# Designing a minibinder for human turtle homolog B

Target, an Ig-like domain of human protein turtle homolog B: PTFTETPPQYIEAKEGGSITMTCTAFGNPKPIVTWLKEGTLLGASGKYQVSDGSLTVTSVSREDRGAYTCRAYSIQGEAVHTTHLLVQ

Starting design, a 92-residue minibinder: LFAELIEMIREMLRQRIRRLPDPEMRAFAEQILEQFLEQLEEEAERRRGGGELSPEEIRELREEFLGLIRRVLREEPELYEMFREVFEEVFN

In silico complex, binder last:
């Protein structure tokens, strides 16, 4: 699979706000997309909203800084993209 | 029918996922389940054309999709085993 949309290498969010990162993957069959923060798989929670290749980080704090990675998987292979979240 | 096997997998895994104690893991597993089955269904339709899948085609799909879920869940071995057990039970 290939990404047709990815977040910038660096993305900024204000402390207390929310930020959405989007990875759009293309492939046949349609790829599975997952998100990780520094190697840890992310699921939907009060902190994270995950839908259709988008990850939303809510109530951003300085602890949310760091590398966020999306991965796309299919029987054809995989693709990976990493974005760094900066908190002001 | 292959479609019936996919629905059996969906129901069996949903039952097991609902029993997971961690709500974040339940949400992740449900997301993975639906994307995985969508990919399996798309690929099975592509290979079958106008007829039914042969036993060899079913075996190939089984092996390829077990390999896929192993890659997706490589850092979650408990979930991988849950998916593998259901997948093998249905295709056995």
């Amino acid at each position: 699979p290939t990404f047709t949309e990815t977040p910038p290498q660096y993305i900024e969010a204000k402390e207390g706000g929310s930020i959405t990162m989007t990875c759009t993957a293309f492939g046949n069959p349609k790829p599975i997309v997952t998100w990780l923060k520094e190697g840890t798989l992310l699921g939907a929670s009060g902190k994270y909203q995950v839908s259709d290749g988008s990850l939303t980080v809510t109530s951003v704090s300085r602890e949310d800084r760091g590398a966020y990675t999306c991965r796309a998987y299919s029987i054809q292979g995989e693709a990976v993209h990493t974005t760094h979240l900066l908190v002001q | 029918l292959f479609a019936e096997l996919i629905e059996m997998i969906r129901e069996m895994l949903r039952q097991r996922i609902r029993r997971l104690p961690d709500p974040e893991m339940r949400a992740f597993a449900e997301q993975i389940l639906e994307q995985f089955l969508e990919q399996l269904e798309e690929e099975a339709e592509r290979r079958r054309g106008g007829g039914e899948l042969s036993p060899e085609e079913i075996r190939e799909l089984r092996e390829e999709f077990l390999g896929l879920i192993r890659r997706v869940l490589r850092e979650e071995p408990e979930l991988y085993e849950m998916f593998r057990e259901v997948f093998e039970e249905v295709f056995n």

The site includes the target's strand residues Ile32, Val33, Thr34, Tyr73 and Glu78, and loops bearing Pro29, Lys30, Leu41, Ala44 and Ile75. The binder meets it with helix 2, helix 3 and the loop that follows. All structures and binding outcomes here are predicted, not measured. Each trial mutates the incumbent, the best binder design so far.

## The loop after helix 3

Q: What do Leu1Ser and Glu75Gln, both in loops, do in trial 1?

A: They give a better predicted binder, which becomes the incumbent. Position 1 makes no steady contact either way. Glu75 only grazes target Leu41, while Gln75 brushes target Leu36, Gly39 and Leu41. A neutral amide may suit this nonpolar patch better than a charge, but such faint contacts cannot apportion the credit.

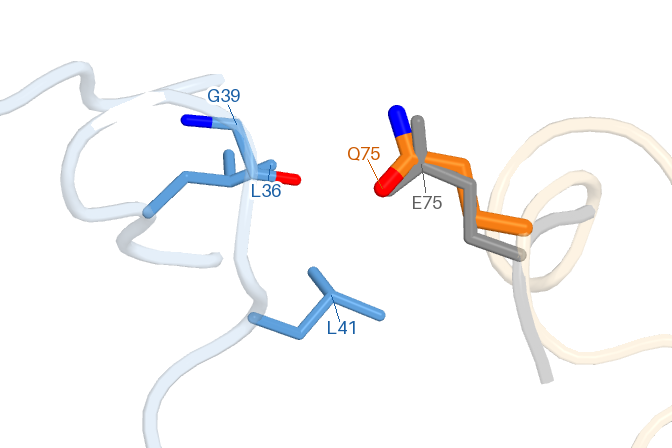
Glu75Gln beside target Leu36, Gly39 and Leu41, with the old side chain gray, the new one orange and target residues blue. These views use one predicted model apiece and draw its polar contacts as dashes; the description keeps to bonds found in a majority of the models.

## Along helix 2

Q: How does trial 2, Phe28Ser with Gln35Tyr, fare?

A: Predicted affinity is far lower, and the incumbent stays. Phe28 normally rests on target Thr34 and Leu41, while Gln35 lies against target Ile32 and hydrogen-bonds to the backbone of Val33. The variant has no reliable placement, so lost aromatic packing and a lost amide are only plausible causes.

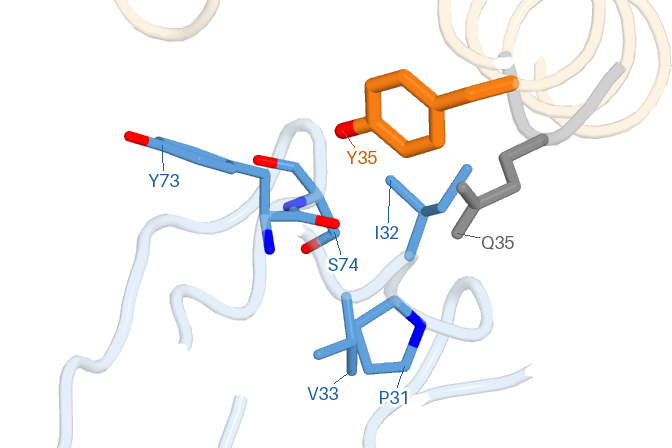
Gln35Tyr with target Pro31, Ile32, Val33, Tyr73 and Ser74.

Q: What follows from Gln39Leu and Glu43Trp in trial 3?

A: The modelled interface deteriorates sharply. Gln39 hydrogen-bonds to the target backbone at Lys30, Tyr73 and Ile75. Leucine touches target Pro29, Lys30 and Ile32, but its hydrocarbon side chain cannot make those bonds. Trp43 also gives up the glutamate's packing on target Pro29 and Ile75, so either mutation could be costly.

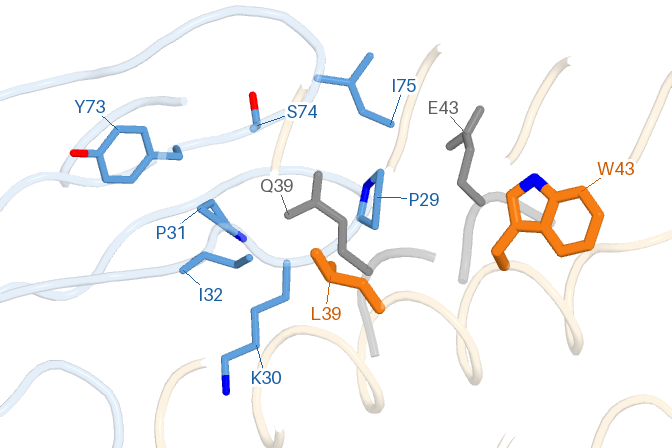
Gln39Leu and Glu43Trp with target Pro29 through Ile32 and Tyr73 through Ile75.

Q: Trial 4 pairs Gln35Arg with Arg71Leu in helix 3. What happens?

A: Computed binding goes down steeply. Arg35 gains a salt bridge to target Asp52, but loses the Val33 backbone bond and sits near the like charge of target Lys30. Leu71 still contacts target Tyr73, without the arginine's salt bridge to Glu78 or bond to the Ser74 backbone. The new ion pair apparently cannot offset these changes.

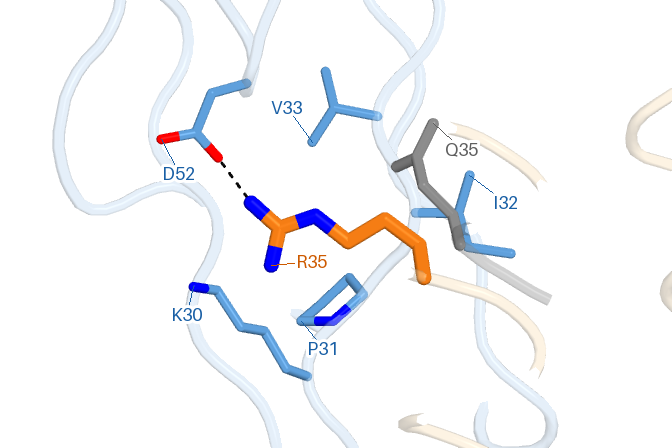
Gln35Arg with target Lys30, Pro31, Ile32, Val33 and Asp52.

Q: Where do Phe36Tyr and Glu43Lys take the design in trial 5?

A: It becomes a much poorer predicted binder. In the incumbent, Phe36 leans on target Ile32, and Glu43 on target Pro29 and Ile75. The mutations add a hydroxyl and reverse a charge, but the prediction finds no convincing arrangement to show which matters.

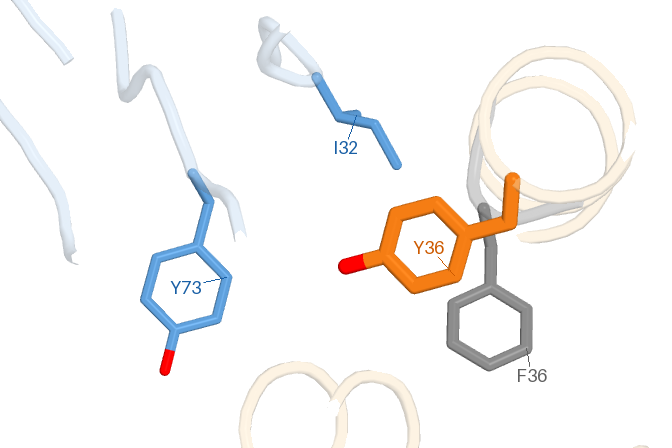
Phe36Tyr with target Ile32 and Tyr73.

Q: What is the effect of Glu24Ser and Glu43Tyr in trial 6?

A: The modelled interaction gets much weaker. Ser24 hydrogen-bonds to the backbone of target Gly43 and Ala44, which Glu24 only skims. Tyr43, however, keeps target Ile75 and loses Pro29, while the binder's Phe36 leaves target Ile32. Those packing losses may outweigh the new bonds.

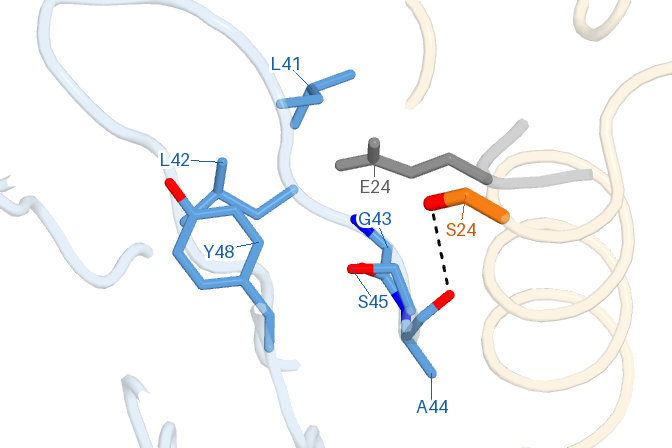
Glu24Ser with target Leu41 through Ser45 and Tyr48.

Q: How do Ala27Ile and Arg47His perform in trial 7?

A: Predicted affinity falls a long way. Ile27 meets target Ala44 as alanine does, but the binder's Phe28 loses target Thr34 and its Gln31 loses target Val50. The branched side chain may push this end of the helix away. His47 also drops the arginine's glancing contact with target Ile75.

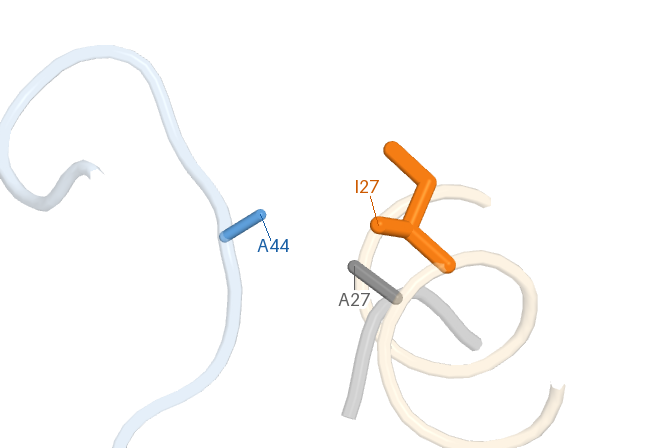
Ala27Ile with target Ala44.

## Where helices 2 and 3 meet the target

Q: What comes of Arg71Trp and Val72Leu, neighbors in helix 3, in trial 8?

A: Computed binding drops heavily, with no trustworthy model of the complex. In the incumbent both positions rest against target Tyr73, and Val72 also reaches target Ile32. Extra bulk may crowd this surface, and tryptophan cannot form a salt bridge with target Glu78.

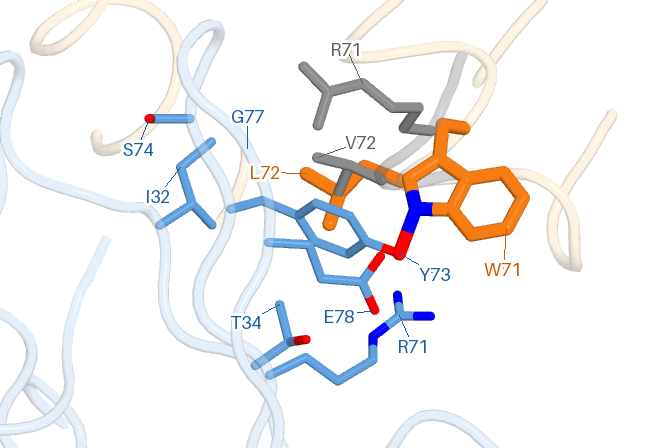
Arg71Trp and Val72Leu with target residues including Ile32, Tyr73, Ser74 and Glu78.

Q: Trial 9 tests Gln35Met with Arg47Glu. What is the result?

A: This is a far poorer predicted binder. Methionine keeps the glutamine's contact with target Ile32 but loses its bond to the Val33 backbone, and Glu47 has no steady target contact. Binder positions 27, 28 and 31 also lose packing. Every replacement of Gln35 so far fares badly, suggesting that its amide matters, though each comes with another mutation.

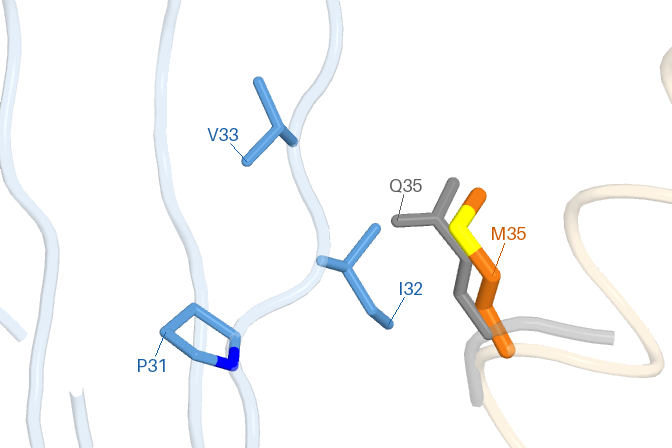
Gln35Met with target Pro31, Ile32 and Val33.

Q: What do the loop mutation Leu20Val and Arg71His do in trial 10?

A: The modelled interface improves, and this design becomes the incumbent, retaining Ser1 and Gln75. Position 20 has no lasting target contact before or after. His71 keeps the packing on target Tyr73 and trades the Glu78 salt bridge for a hydrogen bond, giving up the Ser74 backbone bond.

Nearby, the binder's Arg74 now bonds to target Tyr73, and Gln75 bonds to the target's Gly39 backbone and settles on Leu41, although Val72 loses target Ile32. A compact polar ring may let the loop sit better while still engaging Glu78, but a contribution from Val20 cannot be excluded.

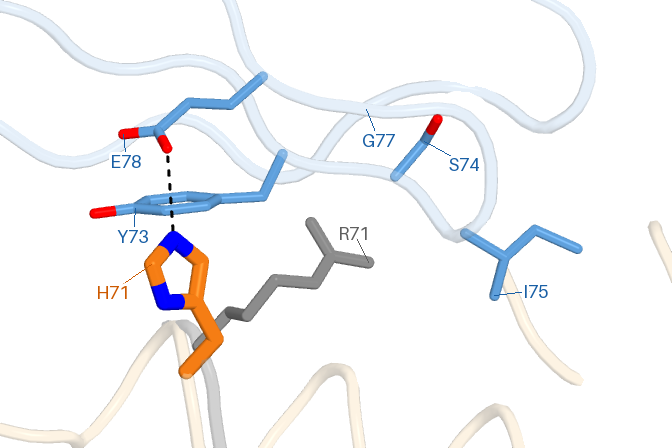
Arg71His with target Tyr73, Ser74, Ile75, Gly77 and Glu78.

Q: How does trial 11, Glu43Gln with Glu64Asp in helix 3, compare?

A: Predicted affinity is much lower. Gln43 preserves the packing on target Pro29 and Ile75, and position 64 still only grazes that isoleucine. Elsewhere, the binder's Phe36 loses target Ile32 and Gln75 loses target Leu41, while Arg74 gains a salt bridge to target Glu78. Contacts at the mutated positions do not explain so large a fall.

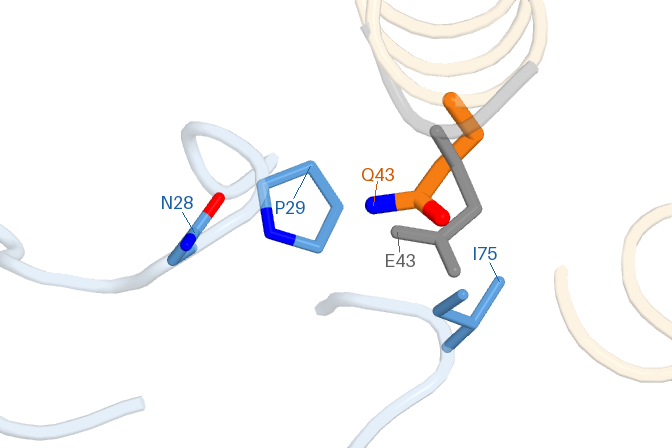
Glu43Gln with target Asn28, Pro29 and Ile75.

Q: What happens with Glu38Gln and Glu43Arg, both in helix 2, in trial 12?

A: The modelled interaction weakens greatly, and the binder's position is uncertain. Glu38 forms a salt bridge with target Lys30, which glutamine cannot reproduce. Arg43 replaces a second acid, the one against target Pro29 and Ile75. Negative charge may be valuable near this lysine-bearing loop.

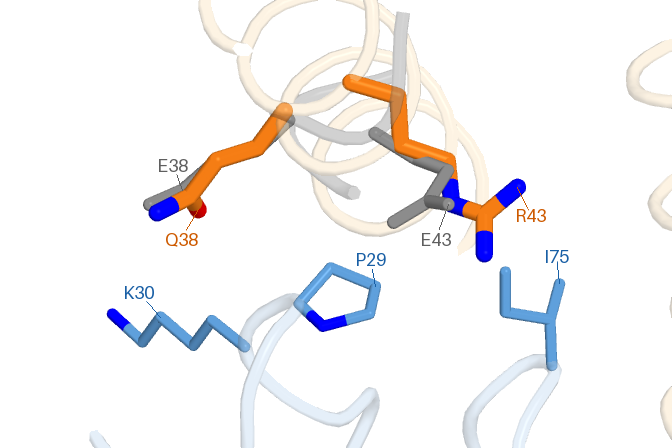
Glu38Gln and Glu43Arg, laid onto the incumbent's pose, with target Pro29, Lys30 and Ile75.

## Position 72 and the edges of the site

Q: What does trial 13, Ala27Ser with Val72Ile, produce?

A: Computed binding is about the same, so the incumbent stays. Ser27 keeps the contact with target Ala44 and adds a bond to its backbone. Ile72 reaches target Ile32 as well as Tyr73, but the binder's Leu68 loses target Ile75 and Gln75 loses target Leu41. Gains and losses may cancel.

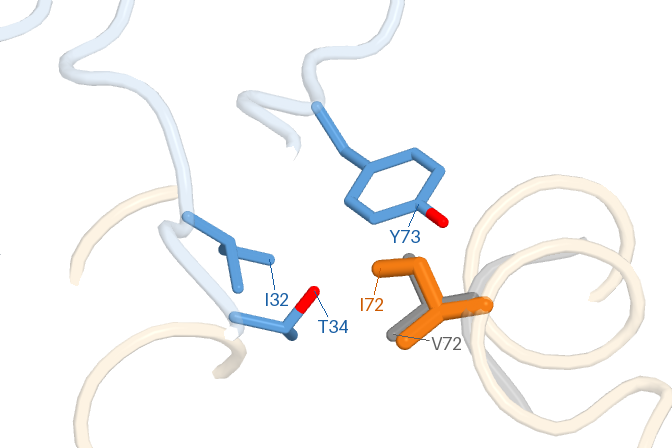
Val72Ile with target Ile32, Thr34 and Tyr73.

Q: And Val72Ile with Glu57Gln, also in helix 3, in trial 14?

A: Predicted affinity is essentially unchanged. Position 57 holds no steady target contact in either form. Ile72 again gains target Ile32, while Leu68 loses target Tyr73 and Ile75, and Gln75 slips off target Leu41.

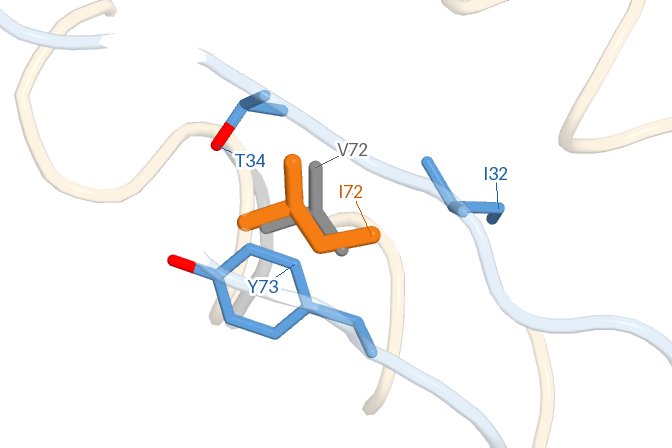
Val72Ile beside target Ile32, Thr34 and Tyr73.

Q: How about Val72Ile with the loop mutation Asp22Ser in trial 15?

A: The modelled interface is neither better nor worse to any clear degree. Neither residue at 22 engages the target steadily, and the contact changes repeat those of trial 14. Across these pairings, isoleucine's extra carbon seems to redistribute packing without net benefit.

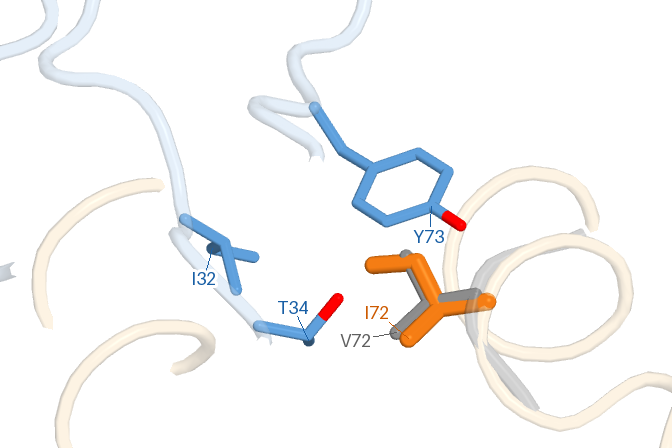
Val72Ile shown with target Ile32, Thr34 and Tyr73.

Q: What do Ala27Tyr and the loop mutation Arg74Val do in trial 16?

A: Computed binding goes far down. Tyr27 leaves target Ala44 and merely brushes Val50 and Ser51, while the binder's Phe28 loses target Thr34, as it does with Ile27. Position 27 seems short of room. Val74 escapes the like charge of the target's Arg71 but forfeits the hydrogen bond to target Tyr73, another possible cost.

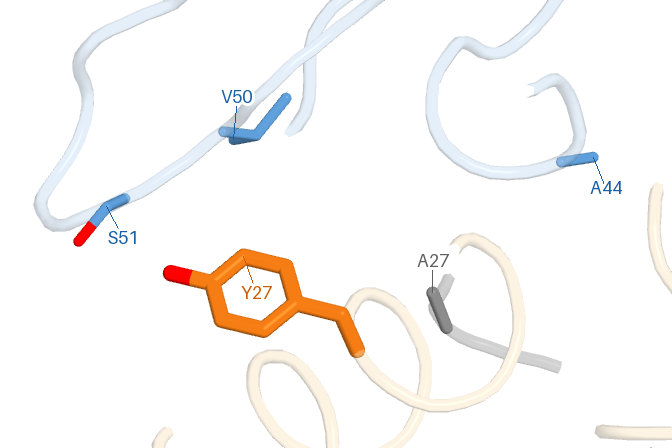
Ala27Tyr with target Ala44, Val50 and Ser51.

Q: Trial 17 combines Phe65Met in helix 3 with Gln75His. How does it fare?

A: The variant is a much poorer predicted binder. Met65 scarcely reaches target Ile75, which the phenylalanine ring packs against. His75 loses the glutamine's hold on target Gly39 and Leu41, and the binder's Phe36 leaves target Ile32. Loosening on both sides of the site probably contributes.

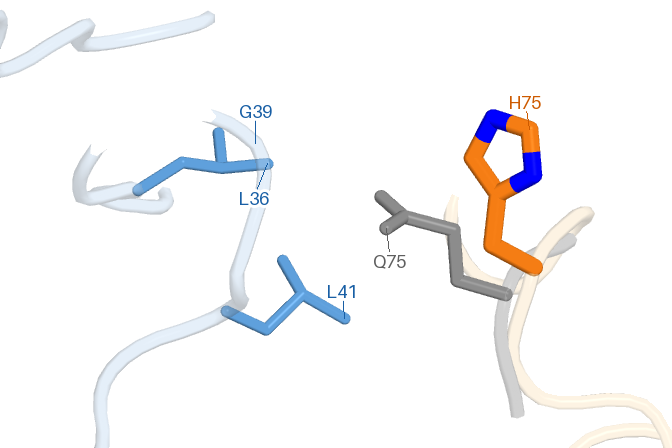
Gln75His with target Leu36, Gly39 and Leu41.

## What this target wants

The best design overall comes from trial 10 and carries Leu1Ser, Leu20Val, Arg71His and Glu75Gln. It is a far better predicted binder than the start, with a confidently modelled interface.

Its sequence: SFAELIEMIREMLRQRIRRVPDPEMRAFAEQILEQFLEQLEEEAERRRGGGELSPEEIRELREEFLGLIRHVLRQEPELYEMFREVFEEVFN

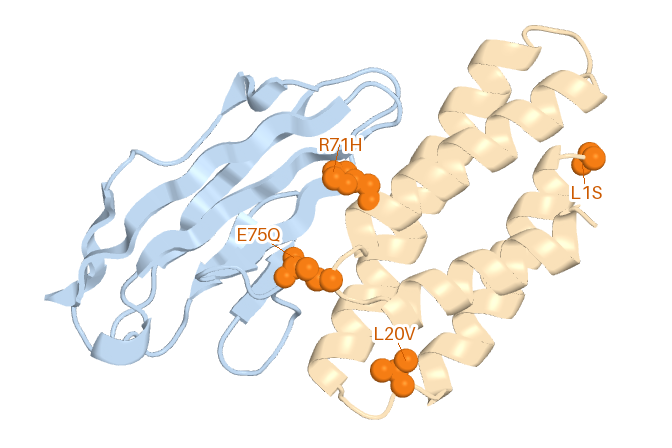
The final complex, with the target pale blue, the binder pale orange and side chains that differ from the start as orange spheres.

Because mutations come in pairs, preferences at single positions are inferences. Along helix 2, the predictions favor glutamines at 35 and 39 to bond with the target backbone, and phenylalanines at 28 and 36 to cover target Thr34, Leu41 and Ile32. They favor a small residue at 27, Glu38 opposite target Lys30, and Glu43 against target Pro29 and Ile75.

In helix 3, they favor Phe65 and Leu68 against target Ile75, histidine at 71 to engage target Tyr73 and Glu78, and valine or isoleucine at 72. In the following loop, they favor Arg74 bonding to target Tyr73 and neutral Gln75 beside target Gly39 and Leu41.

The predictions argue against bulk at 27, leucine or tryptophan at 71, removing the acids at 38 and 43, and trading the backbone-bonding glutamines for hydrophobic or charged side chains.